# Designing a helical minibinder against XerC

The site on the bacterial site-specific tyrosine recombinase XerC posed a problem of mixed chemistry. Its helices and loops presented alanines, leucines and isoleucines alongside amides and charged groups, so a binder had to cover nonpolar surface while accommodating neighbours that are costly to strip of water. All structures and binding effects described here were predicted; none were measured.

Target sequence, possibly a single domain of the protein: MKIGNEALVIARHIADFLNTYAPSQKTASMHTLKSYQTSLALYISFLEAIKGITQTSLNRKCFERPFVEEWLGWLAAIRGCRPETCNNRLASLRVFLKYLGSRDIQFLYLFNDACSIDRRKYQKKKVEGLSRDAVAGRSRASNTI

Starting binder, a two-helix design of 63 residues: MSELEELLEFLRAMYPRARERLRRDRAREGDGGPDARERRENNRATFTLVRFLFFILAAELQQ

Structure prediction before any mutation:
């Protein structure tokens, strides 16, 4: 079975992003570049292992909001990623999707889809607890949490 | 196609480095500590990414 044109386009953009675009950015660092690489690697692993996506079935629907939401759930439940890490992985995916949309306007909606996803609520509960501790915990009375 | 060939060389270079890092991490740690396990799992995902992209791009070149 032959590789579809869209799978080729997407694969080429991922490789261009990692090899050329991301390293050329003023904010690039070794840590940032590794974060982009790891996040995309985890995304492709999810597509293959959980969604059964192959080299012949890769297309833009693989990056739409329902898949991205499932991926974040997989990161949390199966890979054990903490909420902050999940949010950082999503941020890395968004950087790629923004790049993809800048190279081909037909894909730009994928970036908008990813940006509409709420941050992990588990982190919000933890931040809310820290806020209460920050108000009262600056008094140092309740840091047993 | 020189651009495609450059991307394939990039992916080809990533693969041996990721494999060697994974082998080195296993030999160095020797255990299942949380940070070491996460590094190995992330390196394994990198192998998957490289293999996935390489097959797609190499198939285009071979047409």
């Amino acid at each position: 079975m032959k590789i579809g044109n869209e799978a080729l386009v997407i694969a080429r953009h991922i490789a261009d992003f990692l090899n050329t675009y991301a390293p050329s950015q003023k904010t690039a660092s070794m840590h940032t570049l590794k974060s982009y690489q790891t996040s995309l690697a985890l995304y492709i692993s999810f597509l293959e292992a959980i969604k059964g996506i192959t080299q012949t079935s890769l297309n833009r629907k693989c990056f739409e909001r329902p898949f991205v939401e499932e991926w974040l759930g997989w990161l949390a439940a199966i890979r054990g990623c903490r909420p902050e890490t999940c949010n950082n992985r999503l941020a890395s995916l968004r950087v790629f999707l923004k790049y993809l949309g800048s190279r081909d306007i037909q894909f730009l909606y994928l970036f908008n889809d990813a940006c509409s996803i709420d941050r992990r609520k588990y982190q919000k509960k933890k931040v809310e607890g820290l806020s209460r501790d920050a108000v009262a915990g600056r008094s140092r009375a309740s840091n047993t949490i | 196609m020189s651009e495609l060939e450059e991307l394939l060389e990039f992916l080809r270079a990533m693969y041996p480095r990721a494999r060697e890092r994974l082998r080195r991490d296993r030999a160095r740690e020797g255990d299942g500590g949380p940070d070491a396990r996460e590094r190995r799992e992330n390196n394994r995902a990198t192998f998957t990414l490289v293999r996935f992209l390489f097959f797609i791009l190499a198939a285009e070149l071979q047409q």

Each variant was made from, and compared with, the best design up to that point, called the incumbent.

## 1. Position 60

With E changed to K at position 60, the binder's predicted affinity held roughly steady. Both side chains rested against target L8 from helix 2, suggesting that their carbon stems could supply this contact whatever the charge at the tip. Binder A59 also reached target I3, but the starting design remained the incumbent.

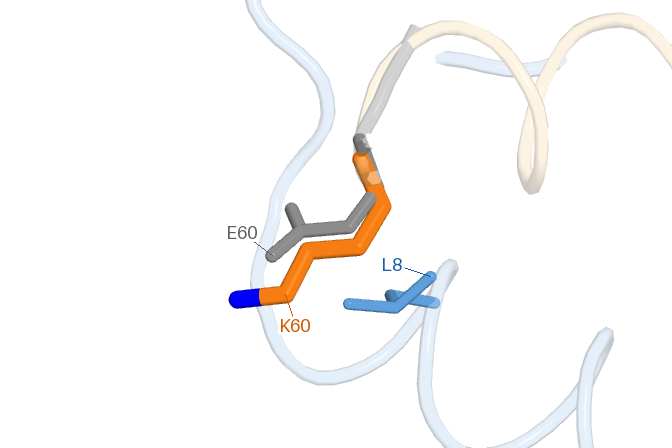
E to K at position 60 beside target L8, with the old side chain gray, the new one orange and target residues blue. In every panel, a dashed line is a polar contact in that particular model; the discussion ignores those that don't recur across predictions.

## 2. Positions 41, 57 and 60

Changing E to T at position 41, L to V at 57 and E to L at 60 seemed to hurt predicted binding badly. In helix 2, E41 had grazed target R79, L57 had lain against target A11 and R12, and E60 had met target L8. The variant could not be placed reliably on the target and was dropped. Valine is shorter than leucine and less suited to a helix, but no single mutation could be blamed.

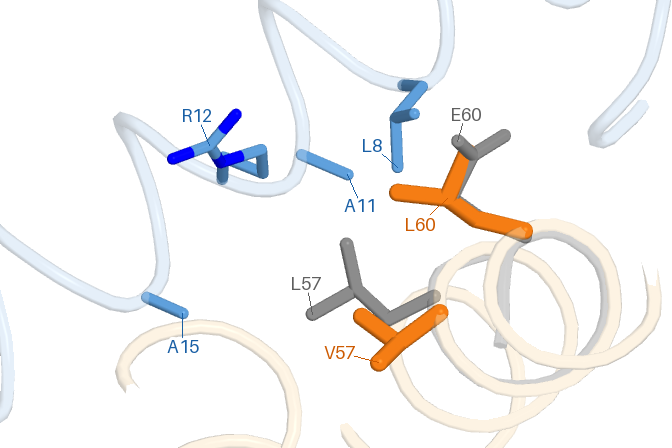
L to V at position 57 and E to L at 60, with target L8, A11, R12 and A15.

## 3. Position 21

For R to K at position 21, the computed binding outlook was likely neutral. This helix 1 arginine sat near target K34, and lysine preserved that pairing of positive charges, presumably leaving any repulsion in place. Binder F52 lost touch with target L58, and the incumbent stayed.

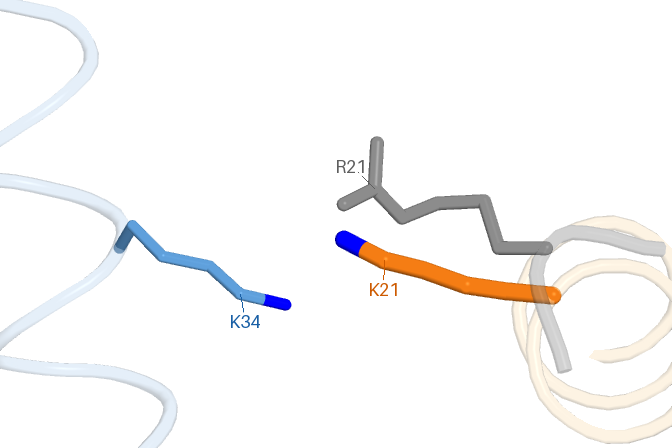
R to K at position 21, with target K34.

## 4. Position 52

When the binder carried F to A at position 52, its predicted affinity fell. The ring had extended from helix 2 across target I44, T54, Q55 and L58, whereas alanine reached only Q55. A methyl group probably covered too little of this patch between helix and loop, and F52 was retained.

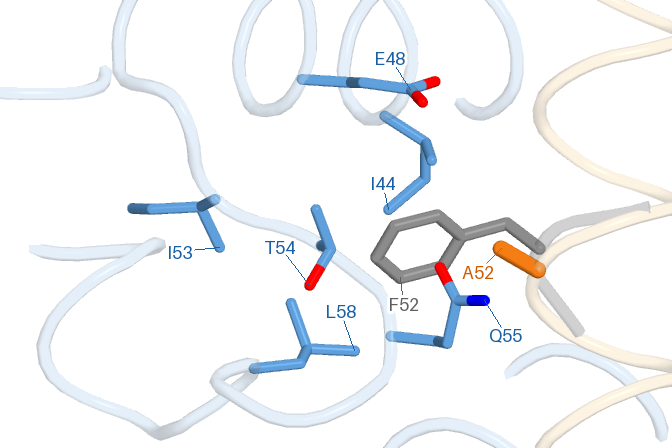
F to A at position 52, with target I44, E48, I53, T54, Q55 and L58.

## 5. Positions 7, 49 and 51

Mutating L to G at position 7, L to P at 49 and R to M at 51 appeared to damage modelled binding severely. Binder L7, in helix 1, had covered target A15, D16 and N19. In helix 2, L49 had met target A41 and I44, and R51 had formed a salt bridge with target E48. No dependable arrangement emerged, and the set was discarded. Glycine and proline both tend to destabilize helices, so the fold may have suffered along with the contacts.

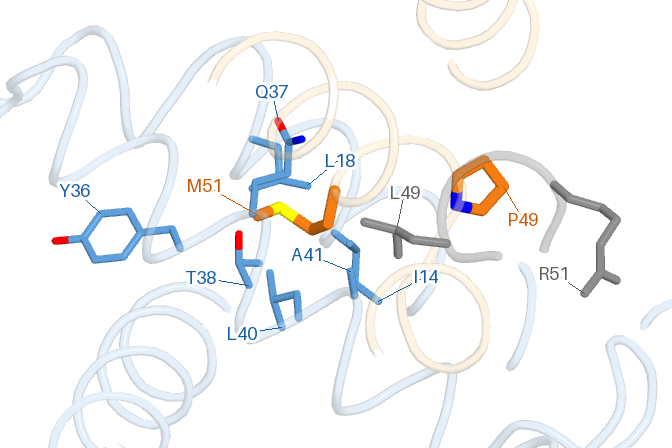
L to P at position 49 and R to M at 51, laid onto the earlier design's pose, with target residues including Q37, L40 and A41.

## 6. Position 55

The predicted binding outlook for F to I at position 55 was likely positive. Phenylalanine in this helix 2 position had touched target Q55; isoleucine kept that contact and added target M1. The compact, branched chain may have fitted these loop residues better than a flat ring. This variant became the incumbent.

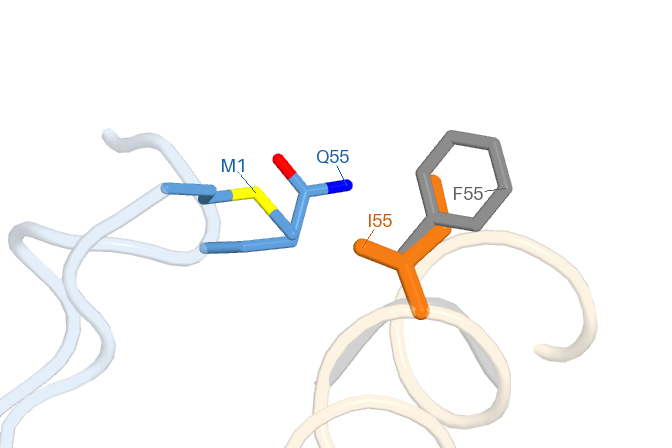
F to I at position 55, with target M1 and Q55.

## 7. Position 57

With L changed to F at position 57, affinity was expected to stay about level. The ring kept leucine's contacts with target A11 and R12 and extended to L8 and A15, while binder L7 gained target R12. However, binder F10 left target L18, and binder E60 lost the salt bridge to target R12 that it made in the incumbent. Gains and losses may have cancelled, and leucine stayed.

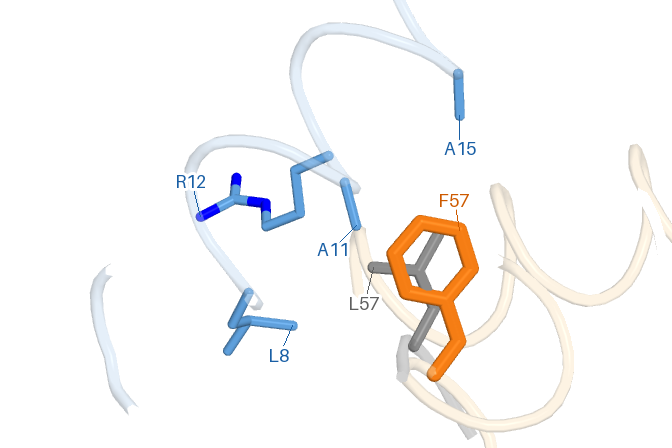
L to F at position 57, with target L8, A11, R12 and A15.

## 8. Position 46

The T to V mutation at position 46 seemed to help predicted binding. Threonine, in helix 2, had only brushed target A41, whereas valine settled against target Q37. Exchanging a hydroxyl for a methyl preserves the shape and probably made the side chain easier to bury. V46 joined I55 in the incumbent.

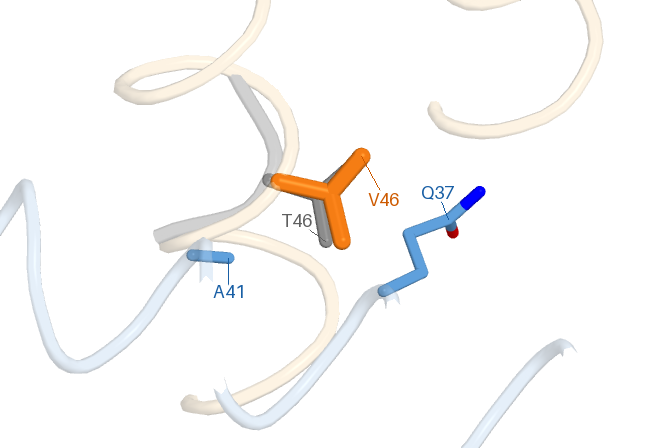
T to V at position 46, with target Q37 and A41.

## 9. Position 63

For Q to T at position 63, the modelled binding outlook was likely negative. The glutamine at the binder's tail had skimmed target I3, and threonine found no lasting partner. The salt bridge from binder E60 to target R12 also disappeared. The slight local contact explained little, so the effect may have been indirect. Q63 stayed.

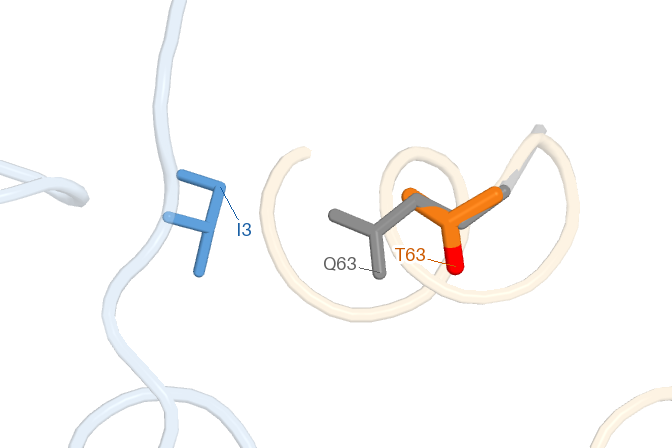
Q to T at position 63, with target I3.

## 10. Position 41

When the binder carried E to L at position 41, its computed affinity dropped. In this incumbent, E41 both leaned on target R79 and formed a salt bridge with it. Leucine kept the packing but could not pair with the charge, which probably accounted for the loss. The mutation was rejected.

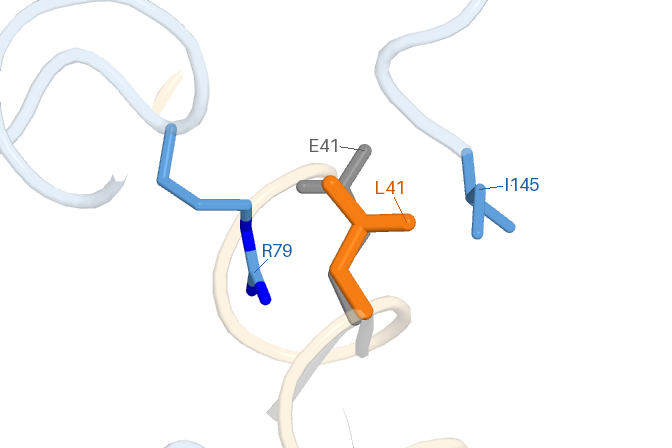
E to L at position 41, with target R79 and I145.

## 11. Positions 4, 41 and 60

Changing L to M at position 4, E to L at 41 and E to M at 60 seemed to hurt predicted binding. Position 4, in helix 1, still only grazed target R12. L41 and M60 stayed against target R79 and L8, respectively, but the salt bridges to target R79 and R12 were gone. Leucine at 41 had already been unfavorable alone, so the other mutations need not have contributed. None was kept.

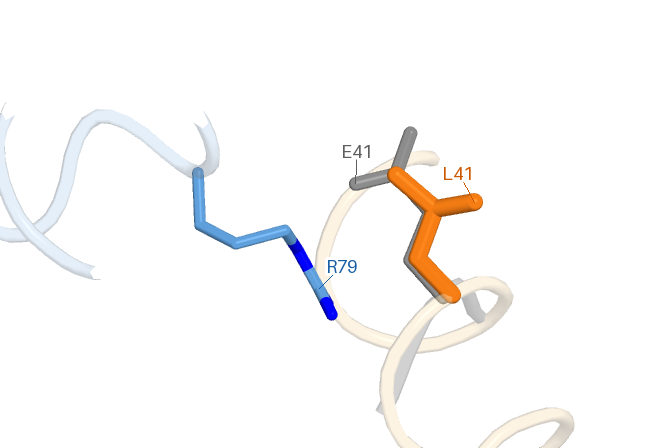
E to L at position 41, with target R79.

## 12. Position 57

The computed binding outlook for L to F at position 57, now alongside V46, was likely negative. The ring again added target L8 and A15, and binder E60 again lost its salt bridge to target R12. Binder L7 gained target R12 and binder I56 gained target I3, evidently without compensating. The contacts did not clearly explain why this fared worse than variant 7. The incumbent stood.

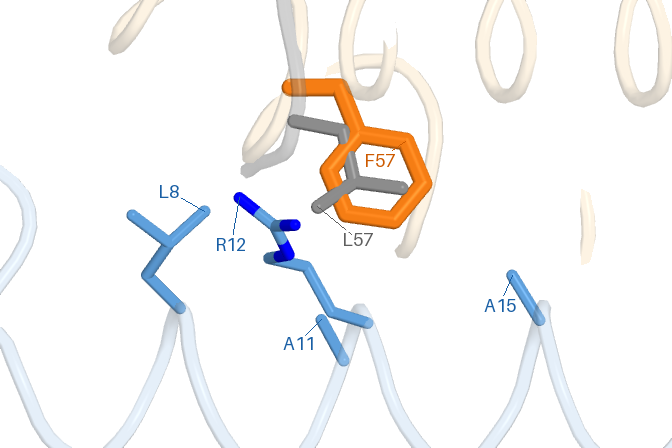
L to F at position 57, with target L8, A11, R12 and A15.

## 13. Position 57

With L changed to Y at position 57, predicted affinity fell steeply. Leucine's packing against target A11 and R12 gave way to glancing contacts with those residues and with target L8 and A15. Binder L7 slipped off target A15 and D16, binder F10 picked up A15, and binder E6 replaced E60 as the salt bridge partner of target R12. The larger, hydroxyl-bearing ring may have displaced helix 1. It was not adopted.

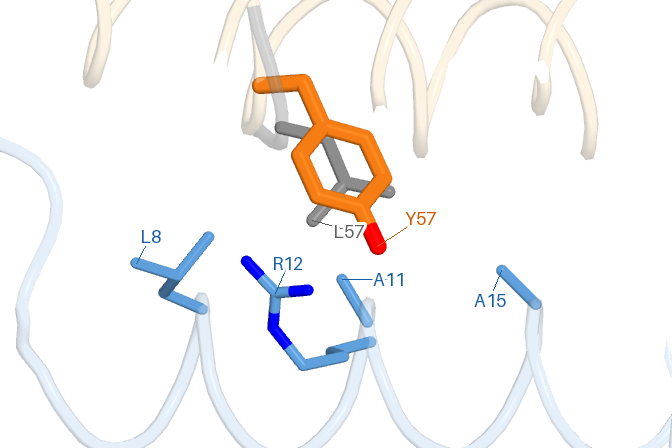
L to Y at position 57, with target L8, A11, R12 and A15.

## 14. Position 56

The I to Y mutation at position 56 appeared to do great harm to modelled binding. Isoleucine had nestled from helix 2 among target L8, A11 and Q55, while the tyrosine variant yielded no trustworthy placement. A long, polar-tipped ring was plausibly too much for that space, and I56 stayed.

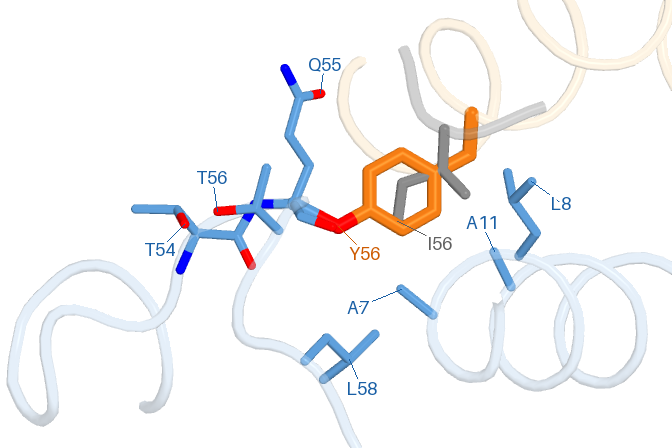
I to Y at position 56, with target residues including L8, A11 and Q55.

## 15. Positions 10, 41 and 51

For F to M at position 10, E to D at 41 and R to Q at 51, the predicted binding outlook was strongly negative. In helix 1, M10 kept target N19 but lost target L18. The shorter D41 scarcely reached target R79, and neutral Q51 let go of target E48, removing the salt bridge at each position. New contacts from binder L11, V46 and L49 to target A15, A41 and L40, respectively, did not rescue the variant. It was dropped, with the individual costs unresolved.

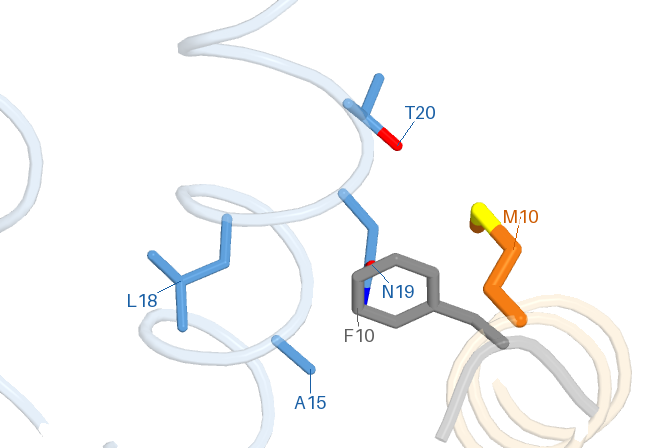
F to M at position 10, with target A15, L18, N19 and T20.

## 16. Positions 3, 7 and 14

When the binder carried E to Q at position 3, L to D at 7 and M to K at 14, its predicted affinity rose. All lay in helix 1. E3 had by now only brushed target R12, whereas Q3 rested on target D16 and hydrogen-bonded to T20. D7 kept leucine's contacts with target A15 and D16 and turned packing against N19 into a hydrogen bond, as K14 did at target Q37. Binder E60 also gained packing against target R12.

The hydrogen bonds may together have outweighed placing D7 near the like charge of target D16, though no mutation was tested alone. All three entered the incumbent.

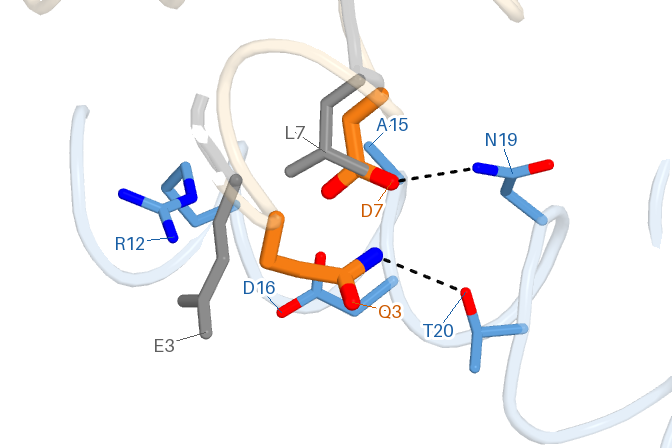
L to D at position 7 and E to Q at 3, with target R12, A15, D16, N19 and T20.

## 17. Position 57

On this incumbent, L to F at position 57 seemed to hurt computed binding greatly. The ring once more added target L8 and A15. Binder D7 gained a salt bridge to target R12, but binder L4 lost that arginine, and Q3 lost both target D16 and its hydrogen bond to target T20. Extra bulk here probably disturbed the seating of helix 1, and leucine was retained.

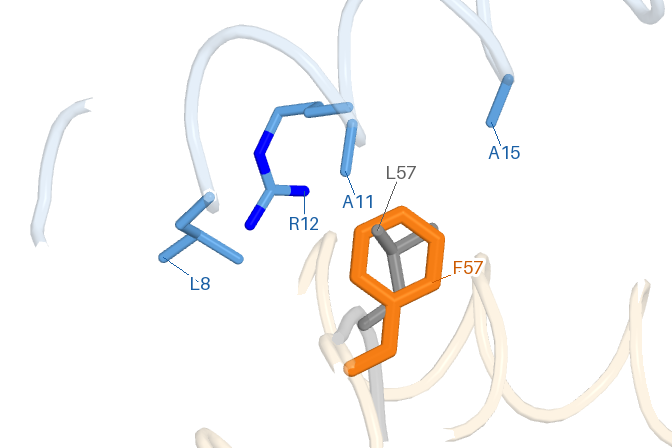
L to F at position 57, with target L8, A11, R12 and A15.

## 18. Position 15

The modelled binding outlook for Y to K at position 15 was likely negative. Neither side chain at this helix 1 position touched the target consistently. Elsewhere, binder K14 gained packing against target Q37, and binder E41 lost a backbone hydrogen bond to target R79. Direct contacts offered no explanation, although tyrosine may have supported the binder's own structure. Y15 stayed.

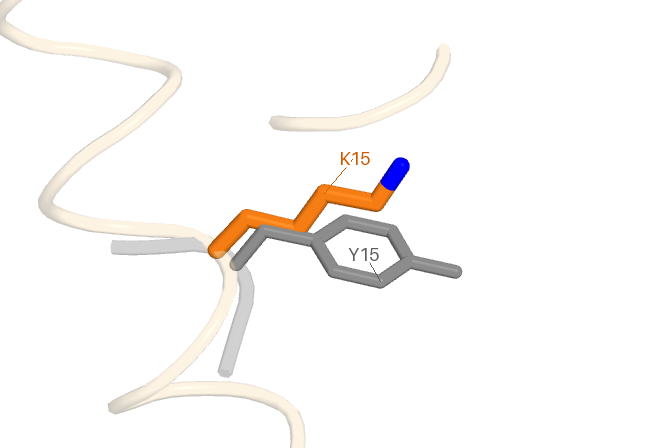
Y to K at position 15, with no target residue near enough to draw.

## 19. Positions 14, 52 and 57

With K changed to M at position 14, F to M at 52 and L to F at 57, predicted affinity fell sharply. M14 traded the hydrogen bond to target Q37 for packing, M52 kept target I44, T54 and Q55, and F57 added target L8 and A15. Binder F10 gained target A15, R51 paired with target E48, and R21 approached the like charge of target K34. Binder Q3 and L4 lost the same contacts as in variant 17, so F57 alone could have accounted for the decline. The incumbent was unchanged.

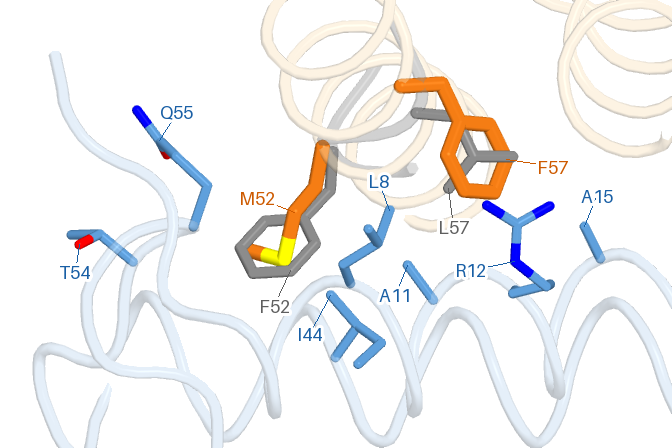
F to M at position 52 and L to F at 57, with target L8, A11, R12, A15, I44, T54 and Q55.

## The final design

Variant 16 was the best overall, with a confidently modelled interface and far better predicted binding than the start. It carried E to Q at position 3, L to D at 7, M to K at 14, T to V at 46 and F to I at 55.

Final sequence: MSQLEEDLEFLRAKYPRARERLRRDRAREGDGGPDARERRENNRAVFTLVRFLFIILAAELQQ

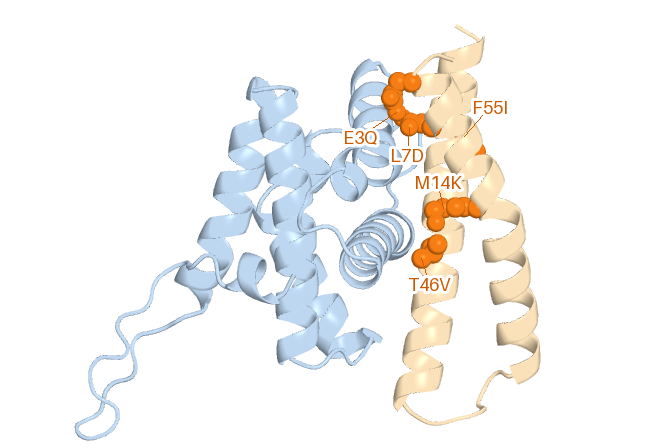
The whole final complex, with the target pale blue, the binder pale orange and side chains that differ from the start as orange spheres.

## What XerC wanted from a binder

The predictions favored a closely fitted nonpolar face on helix 2. Binder A45, V46 and L49 covered the area around target A41, while L53, I56 and L57 surrounded target A11. Valine was preferred to threonine at 46, isoleucine to phenylalanine at 55, and phenylalanine to alanine at 52. Glutamates flanked this face: E41 outperformed leucine beside target R79, and E60 paired with target R12, though lysine had been tolerated at 60 in the starting design.

On helix 1, the predictions favored Q3, D7 and K14 as a set, offering hydrogen bonds to target T20, N19 and Q37, with F10 against target L18. They also favored keeping Y15 and Q63, despite little direct contact.

They argued against aromatic rings at 56 and 57. Tyrosine was very costly at both, and phenylalanine at 57 ranged from neutral to very costly as the surrounding design changed, even though it touched more of the target. Glycine and proline within the helices also looked best avoided, although they were tried only in combination.